The target is a bacterial HPt domain-containing protein.

Target sequence: MTERPRPIFSLREDDVEFEDHIDHFVIHLGEAVDALQDAEAANDQDLLDDLSTSMATEAAEAGYPDLDKLARRVRRAAQQADKLAIQQSLIELTDLSRRVRLGHRGAA

Starting nanobody, numbered sequentially along the chain: QVQLVESGGGLVQVGGSLRLSCVVSGSIRHLGNIGWYRQAPGKRREMVADINFTGSTFYAGSVKGRFTISRDNAKKTSYLQMNNVKPEDTGVYYCRLLLEEPYWGQGTQVTVSS

Predicted starting complex, target first:
């Protein structure tokens, strides 16, 4: 079985001008994931759509394409009202956000 | 169909204050991530301040303690309060709303005179 503890690095990690954007995104990533989980527990489809859209675009700008793709998968599952797919994609997103923190020095 | 219009720019003396406004129009449920960027001549556009979707704020180190970002979701408006301005604050200030894609205003000029 393949292990998953591998850190994820931003595609823009070497861009000094982008360092503040990456820090801002990573520092608040756990909060954003928590907000998605709360919206799912409340069955708030509009909020799930809004939060997953915002996370996808922020992740793309911060240089995390895998987070972007996962957030869009959450959005799609929410638009289909597929509760199991939402829950599974949120579990995967939570794991991926952990790996983003592992890769980002100074974020914690 | 989302449009952003900045206002409040102009000439301000070193040490003075200025308040910028960004009014968002179009079919949106909320402001999402809204922030302010600036571009000085010959430089790249840089982030000044941002409010993320959940309400947390971020400031560039060069403006922390001097500038304050706020938003009013009911009015679809973001404000940038600029206090104790310095010559290096001169530039074109743009608001940005980040939804499914970034939306930018046309910019407003701020010129700090000594």
């Amino acid at each position: 079985m393949t292990e998953r503890p591998r850190p994820i690095f931003s595609l823009r990690e070497d861009d000094v001008e982008f360092e503040d954007h990456i820090d801002h995104f990573v520092i608040h990533l756990g909060e954003a994931v928590d907000a998605l989980q709360d919206a799912e527990a409340a069955n708030d489809q509009d909020l799930l759509d809004d939060l997953s859209t915002s996370m996808a675009t922020e992740a793309a700008e911060a240089g995390y394409p895998d987070l972007d793709k996962l957030a869009r998968r959450v959005r799609r599952a929410a638009q289909q009202a597929d509760k199991l797919a939402i829950q599974q994609s949120l579990i995967e997103l939570t794991d991926l956000s952990r790996r983003v923190r592992l890769g980002h020095r100074g974020a914690a | 169909q989302v449009q952003l219009v900045e206002s409040g720019g102009g000439l301000v003396q070193v040490g003075g204050s200025l308040r910028l406004s960004c009014v968002v129009s179009g079919s949106i449920r909320h402001l999402g991530n809204i922030g302010w960027y600036r571009q000085a001549p010959g430089k790249r556009r840089e982030m000044v301040a941002d409010i993320n979707f959940t309400g947390s704020t971020f400031y560039a180190g060069s403006v922390k303690g001097r500038f304050t970002i706020s938003r009013d979701n009911a009015k679809k408006t973001s404000y940038l309060q600029m206090n104790n301005v310095k010559p290096e604050d001169t530039g074109v200030y743009y608001c940005r709303l980040l939804l499914e894609e970034p939306y930018w205003g046309q910019g407003t000029q701020v010129t700090v005179s000594s």

All structures and binding changes here were predicted by computer, not measured.

## Round 1: position 32

We begin in the binder's CDR1, with G to L at position 32. The glycine had no steady contact with the target. The short version: likely much better binding, and this became the reference, our running best.

The leucine settled against target D50 and L51, probably filling empty space, while binder R29 and H30 gained contacts with target D46.

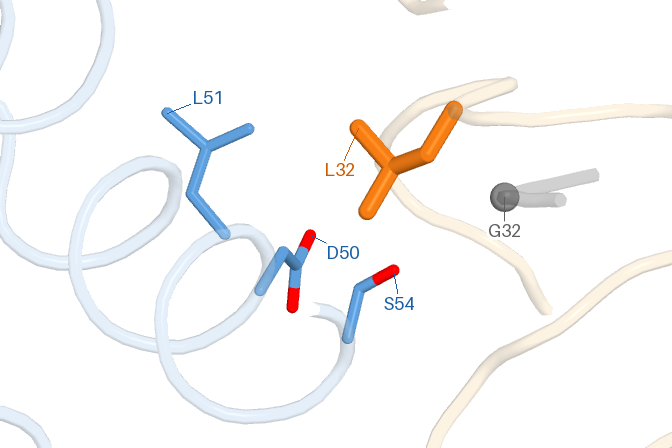
G to L at position 32 beside target D50, L51 and S54, with the old side chain gray, the new one orange and target residues blue. Here and below, any dashes link polar atoms that lie close in one sampled model; the text follows the consensus of the predictions, so the two can differ.

## Round 2: position 102

Next came P to I at position 102 in CDR3, where proline only grazed target E61. Basically, this pushed predicted binding nowhere, and the reference stayed.

Isoleucine rested against target E61, but a greasy group presumably gains little beside a charge.

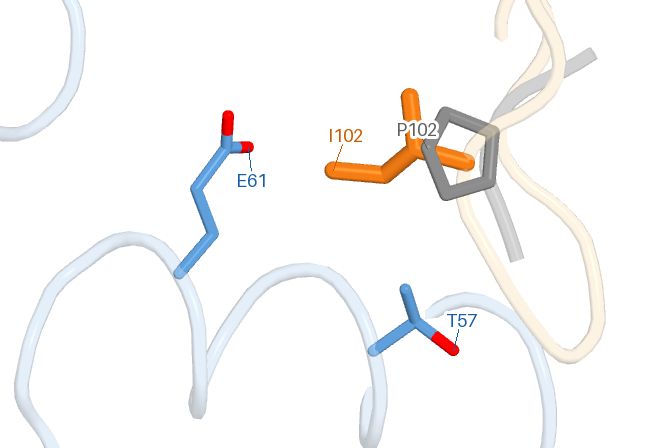
P to I at position 102, with target T57 and E61.

## Round 3: position 53

In CDR2, F to Y at position 53 altered a ring lying against target L47 and L51. Predicted affinity stayed about level, so the substitution was set aside.

Tyrosine touched the same leucines, suggesting that its hydroxyl added little.

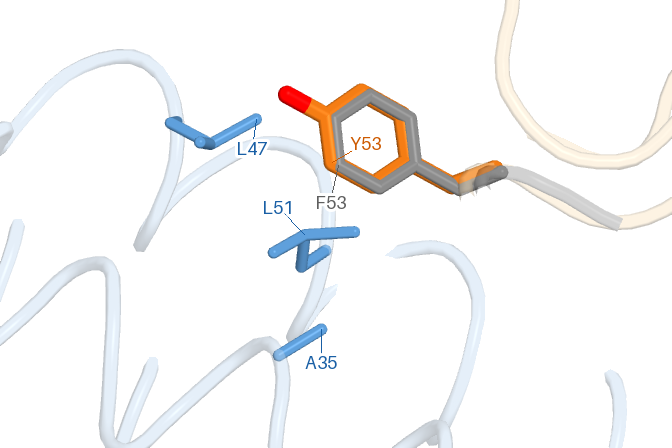
F to Y at position 53, with target A35, L47 and L51.

## Round 4: position 96

R to P at position 96 replaced a CDR3 arginine that formed a salt bridge with target E61. For this binder, the substitution greatly hindered predicted binding.

The model could not confidently place the variant. Losing the charge pair is a plausible cause.

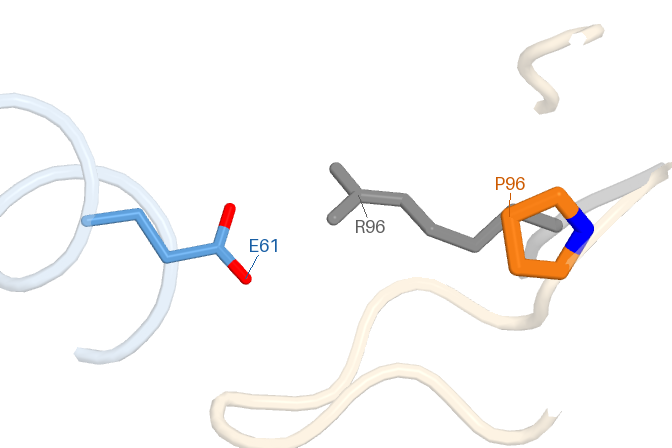
R to P at position 96, laid onto the earlier design's pose, with target E61.

## Round 5: position 33

N to Y at position 33 changed a CDR1 residue hydrogen-bonded to target E58. In this variant, modelled recognition of the target was far poorer.

Tyrosine leaned on target S54 instead, and binder R29 and H30 lost contacts around target D46. The bulky ring may have displaced the loop.

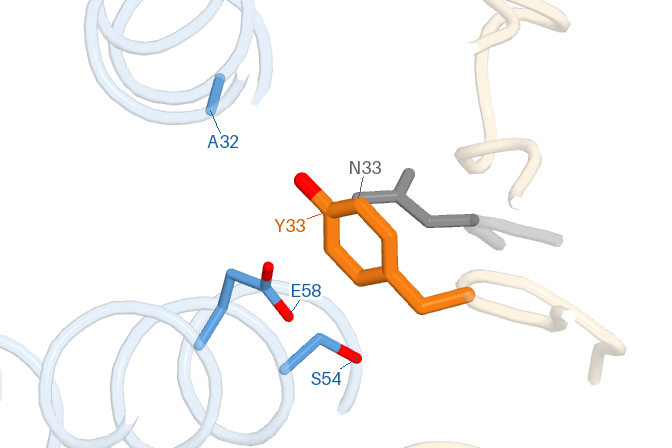
N to Y at position 33, with target A32, S54 and E58.

## Round 6: position 98

Then came L to H at position 98 in CDR3. Leucine touched target T57 and E58, with a backbone hydrogen bond to S54. The short version: likely worse binding.

Histidine hydrogen-bonded to target T57 and E61, but that backbone bond vanished, as did one between binder E100 and target T57. The new bonds apparently could not compensate.

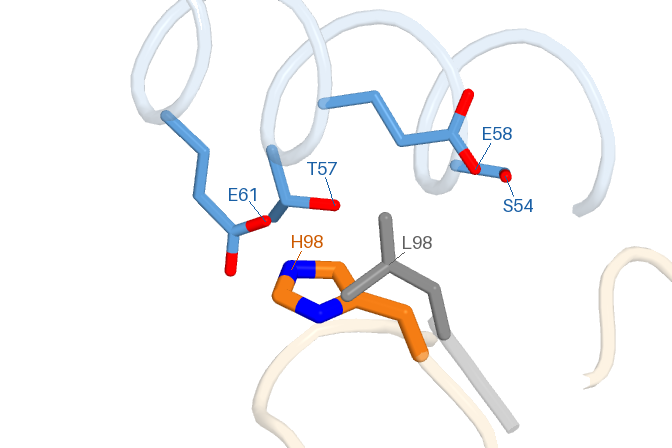
L to H at position 98, with target S54, T57, E58 and E61.

## Round 7: position 50

D to Y at position 50, in the binder's CDR2, replaced an aspartate that touched and hydrogen-bonded to target H24. Basically, this pushed predicted binding downward.

Tyrosine lay against target H21 instead. Other CDR2 residues gained contacts, but these probably did not make up for the lost polar pairing.

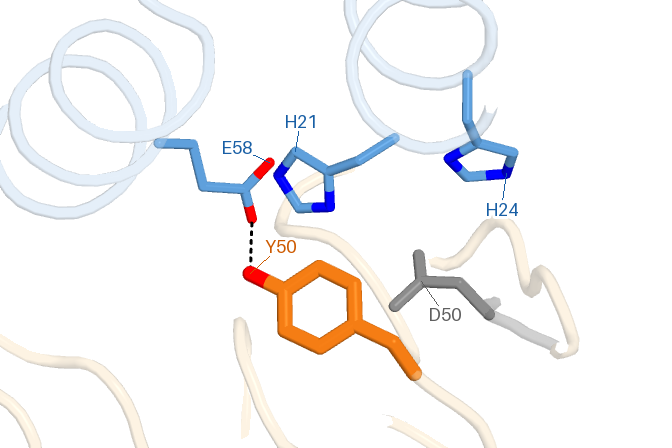
D to Y at position 50, with target H21, H24 and E58.

## Round 8: position 56

S to K at position 56 changed a CDR2 serine hydrogen-bonded to target E31. Expected affinity fell relative to the reference.

Lysine touched that glutamate with neither a hydrogen bond nor a salt bridge. Its chain may have been too long to position the charge usefully.

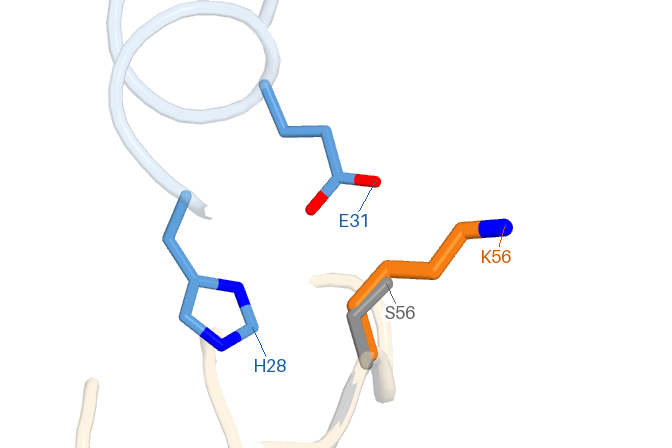
S to K at position 56, with target H28 and E31.

## Round 9: position 58

F to L at position 58 replaced a CDR2 ring resting on target D23 and H24. For this binder, the substitution was predicted to hinder binding.

Leucine reached only target H24, and the binder's framework residues R44 and M47 lost packing. The smaller side chain probably covered too little of the helix.

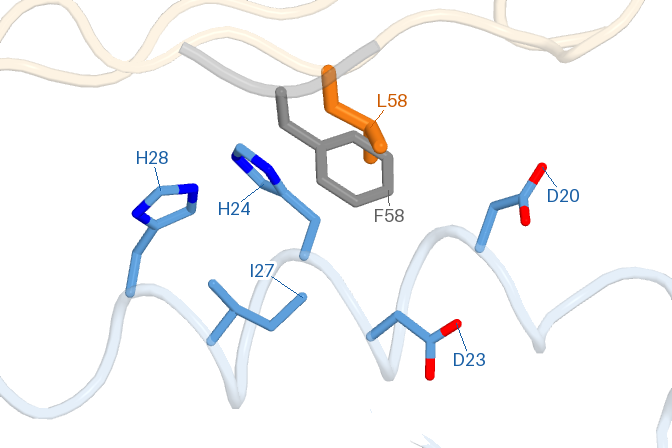
F to L at position 58, with target D20, D23, H24, I27 and H28.

## Round 10: position 32

L to R at position 32 exchanged the CDR1 leucine sitting against target D50 and L51. In this variant, predicted recognition was far poorer.

Arginine formed a salt bridge with target D50 but let go of L51, and binder R29 and H30 lost their round 1 gains. Hydrophobic fit seemed to matter more here than another charge pair.

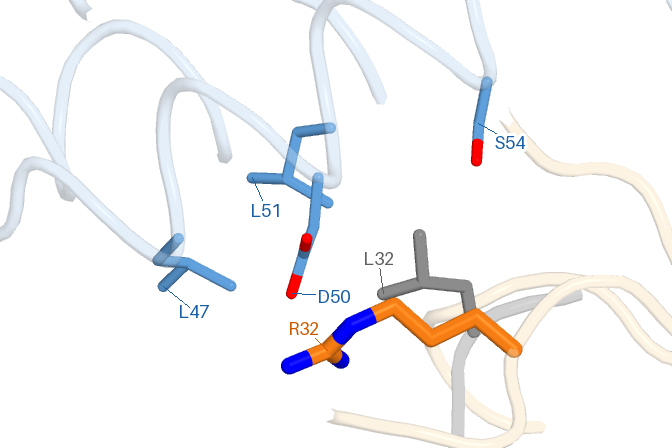
L to R at position 32, with target L47, D50, L51 and S54.

## Round 11: positions 53 and 100

This round paired F to Y at position 53 with E to M at position 100, in CDR3. The phenylalanine touched target L47 and L51, and the glutamate had a backbone hydrogen bond to target T57. The short version: likely worse binding.

Tyrosine met target A35 and L51, while methionine traded the backbone bond for contact with target T53 and R75. Since tyrosine alone had been neutral, methionine was the likelier cause.

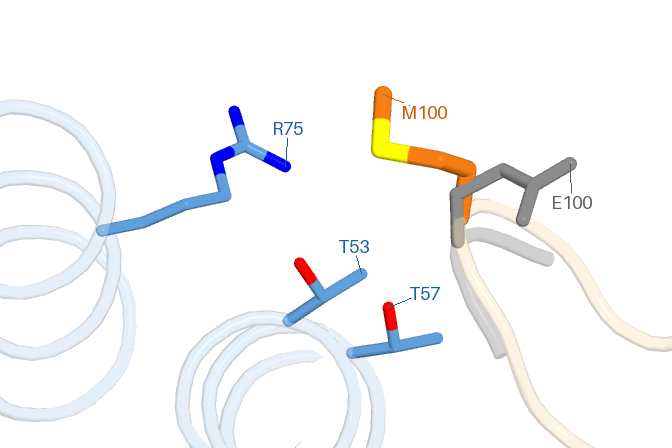
E to M at position 100, with target T53, T57 and R75.

## Round 12: position 96

R to Y at position 96 again replaced the CDR3 arginine paired with target E61. Basically, this pushed computed binding sharply downward.

No reliable placement emerged. With residues as different as proline and tyrosine faring alike, the missing positive charge was the simplest explanation.

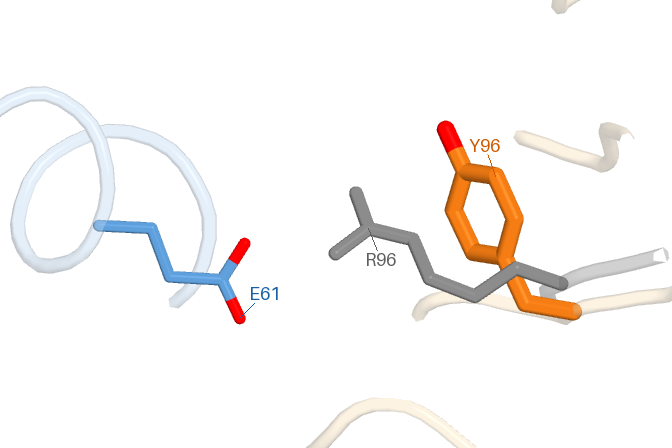
R to Y at position 96, with target E61.

## Round 13: position 30

H to Y at position 30 changed a CDR1 histidine that touched target D46 and L47 and hydrogen-bonded to target D50. Predicted affinity fell relative to the reference.

Tyrosine lay against target L47 and D50 without the hydrogen bond, which the smaller histidine was perhaps better shaped to make.

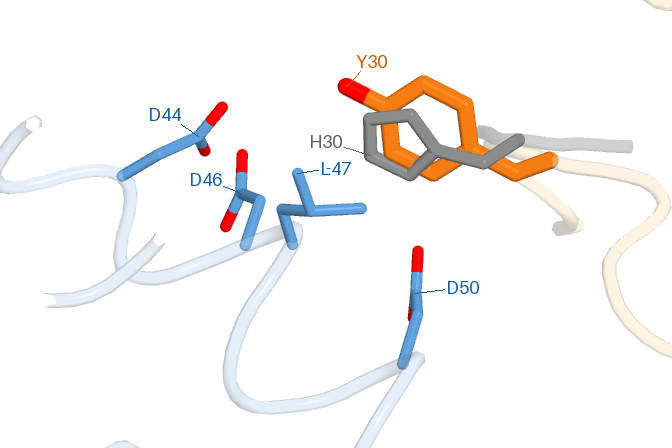
H to Y at position 30, with target D44, D46, L47 and D50.

## Round 14: position 50

D to A at position 50 trimmed the CDR2 aspartate bonded to target H24. For this binder, the substitution severely hindered modelled binding.

The complex was too uncertain to read contacts from. Taken with round 7, the result suggested a need for a short hydrogen-bonding partner for that histidine.

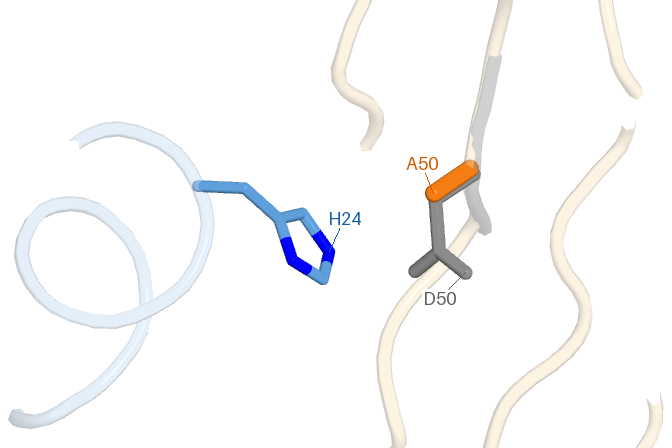
D to A at position 50, laid onto the earlier design's pose, with target H24.

## Round 15: position 58

F to Y at position 58 added a hydroxyl to the CDR2 ring on target D23 and H24. Predicted recognition was better, and this variant became the reference.

Tyrosine kept both contacts, reached target D20 and I27, and hydrogen-bonded to that aspartate. It probably preserved the coverage leucine had lost while adding a polar anchor.

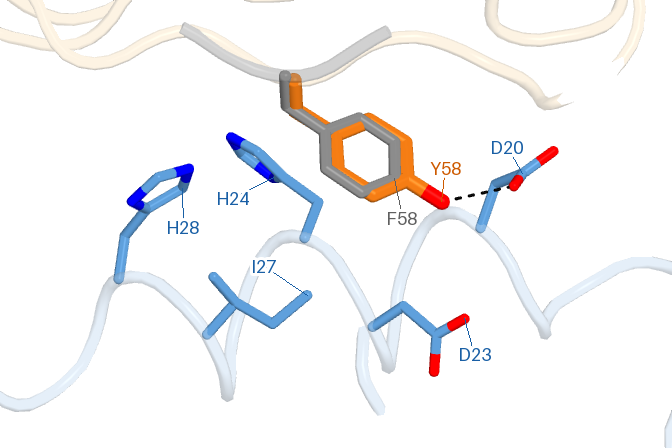
F to Y at position 58, with target D20, D23, H24, I27 and H28.

## Round 16: positions 53 and 98

Here F to Y at position 53 came with L to P at position 98. Phenylalanine touched target L47 and L51; leucine touched target T57 and E58, with a backbone bond to S54. The short version: likely better binding, and both substitutions entered the reference.

Tyrosine met target A35 and L51. Proline kept leucine's packing without the backbone bond, and binder R96 gained a salt bridge to target E58. Unlike histidine, proline may have stiffened CDR3 in a useful shape, but it was never tried alone, so the credit belongs to the pair.

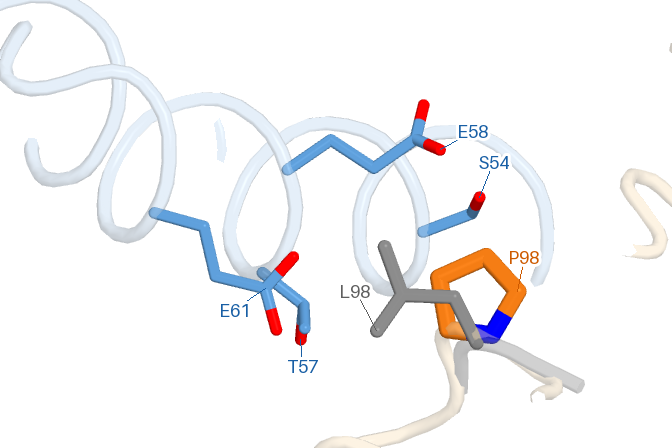
L to P at position 98, with target S54, T57, E58 and E61.

## Round 17: position 56

S to N at position 56 returned to the CDR2 serine bonded to target E31. Basically, this pushed predicted binding downward.

Asparagine kept that bond, though binder T57 lost a backbone hydrogen bond to target H28. Other changes looked favorable, so the contacts did not clearly explain the result.

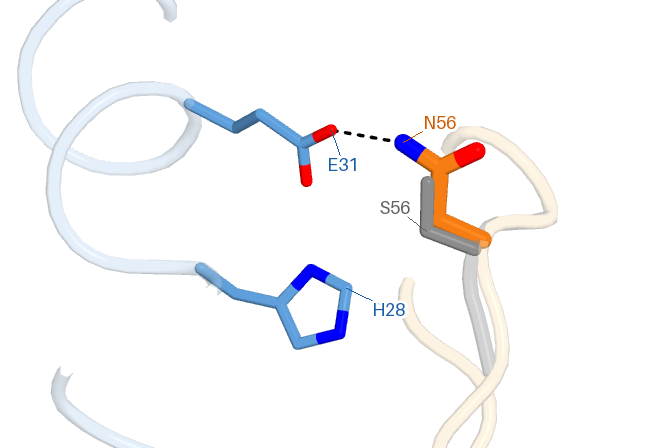
S to N at position 56, with target H28 and E31.

## Round 18: position 29

R to Y at position 29 replaced a CDR1 arginine with salt bridges to target D46, D49 and D50. Expected affinity fell steeply relative to the reference.

Tyrosine merely brushed target D50. A neutral ring presumably could not stand in for a positive charge at this acidic cluster.

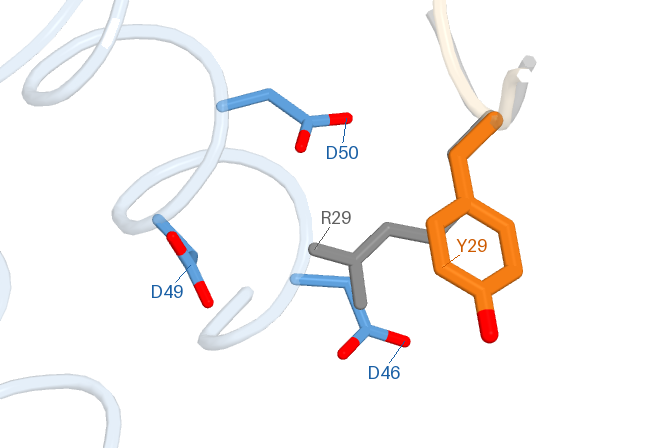
R to Y at position 29, with target D46, D49 and D50.

## Round 19: position 99

L to F at position 99 changed a CDR3 residue with a backbone hydrogen bond to target T57. In this variant, modelled recognition was far poorer.

That bond survived, leaving no obvious local explanation. Farther away, binder T54 lost its hydrogen bond to target E31 amid other gains and losses, so the larger ring may have shifted the fit.

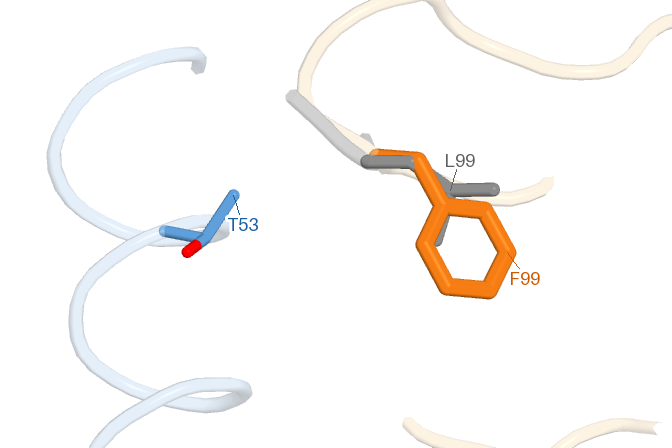
L to F at position 99, with target T53.

## What the predictions favor

The best design came from round 16, with far better predicted binding than the start. It carried G to L at position 32, F to Y at positions 53 and 58, and L to P at position 98.

Final sequence: QVQLVESGGGLVQVGGSLRLSCVVSGSIRHLLNIGWYRQAPGKRREMVADINYTGSTYYAGSVKGRFTISRDNAKKTSYLQMNNVKPEDTGVYYCRLPLEEPYWGQGTQVTVSS

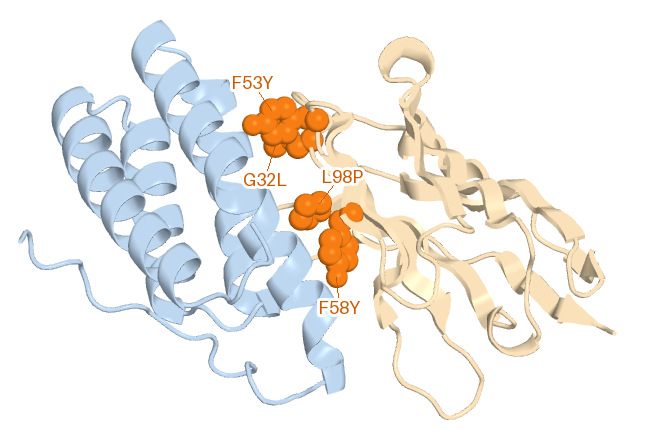
The whole final complex, with the target pale blue, the binder pale orange and side chains that differ from the start as orange spheres.

So what does this target want? Its helical face is largely acidic, and the predictions favor arginines at binder position 29, facing target D46, D49 and D50, and at binder position 96, facing target E58 and E61. They also favor leucine at binder position 32 against target L51, and tyrosine at binder position 58 to cover the helix and bond to target D20. The binder's Y53 and P98 are supported as a pair.

Among these, the predictions favor compact hydrogen-bonding residues: binder H30 for target D50, binder D50 for target H24, and binder S56 for target E31. They also favor keeping the binder's N33, L99 and E100.

They argue against removing either arginine, enlarging the compact polar residues, shrinking the side chains at binder positions 50 and 58, or putting an aromatic ring at position 99. Even on this acidic surface, extra positive charge at binder position 32 or 56 lowered predicted binding.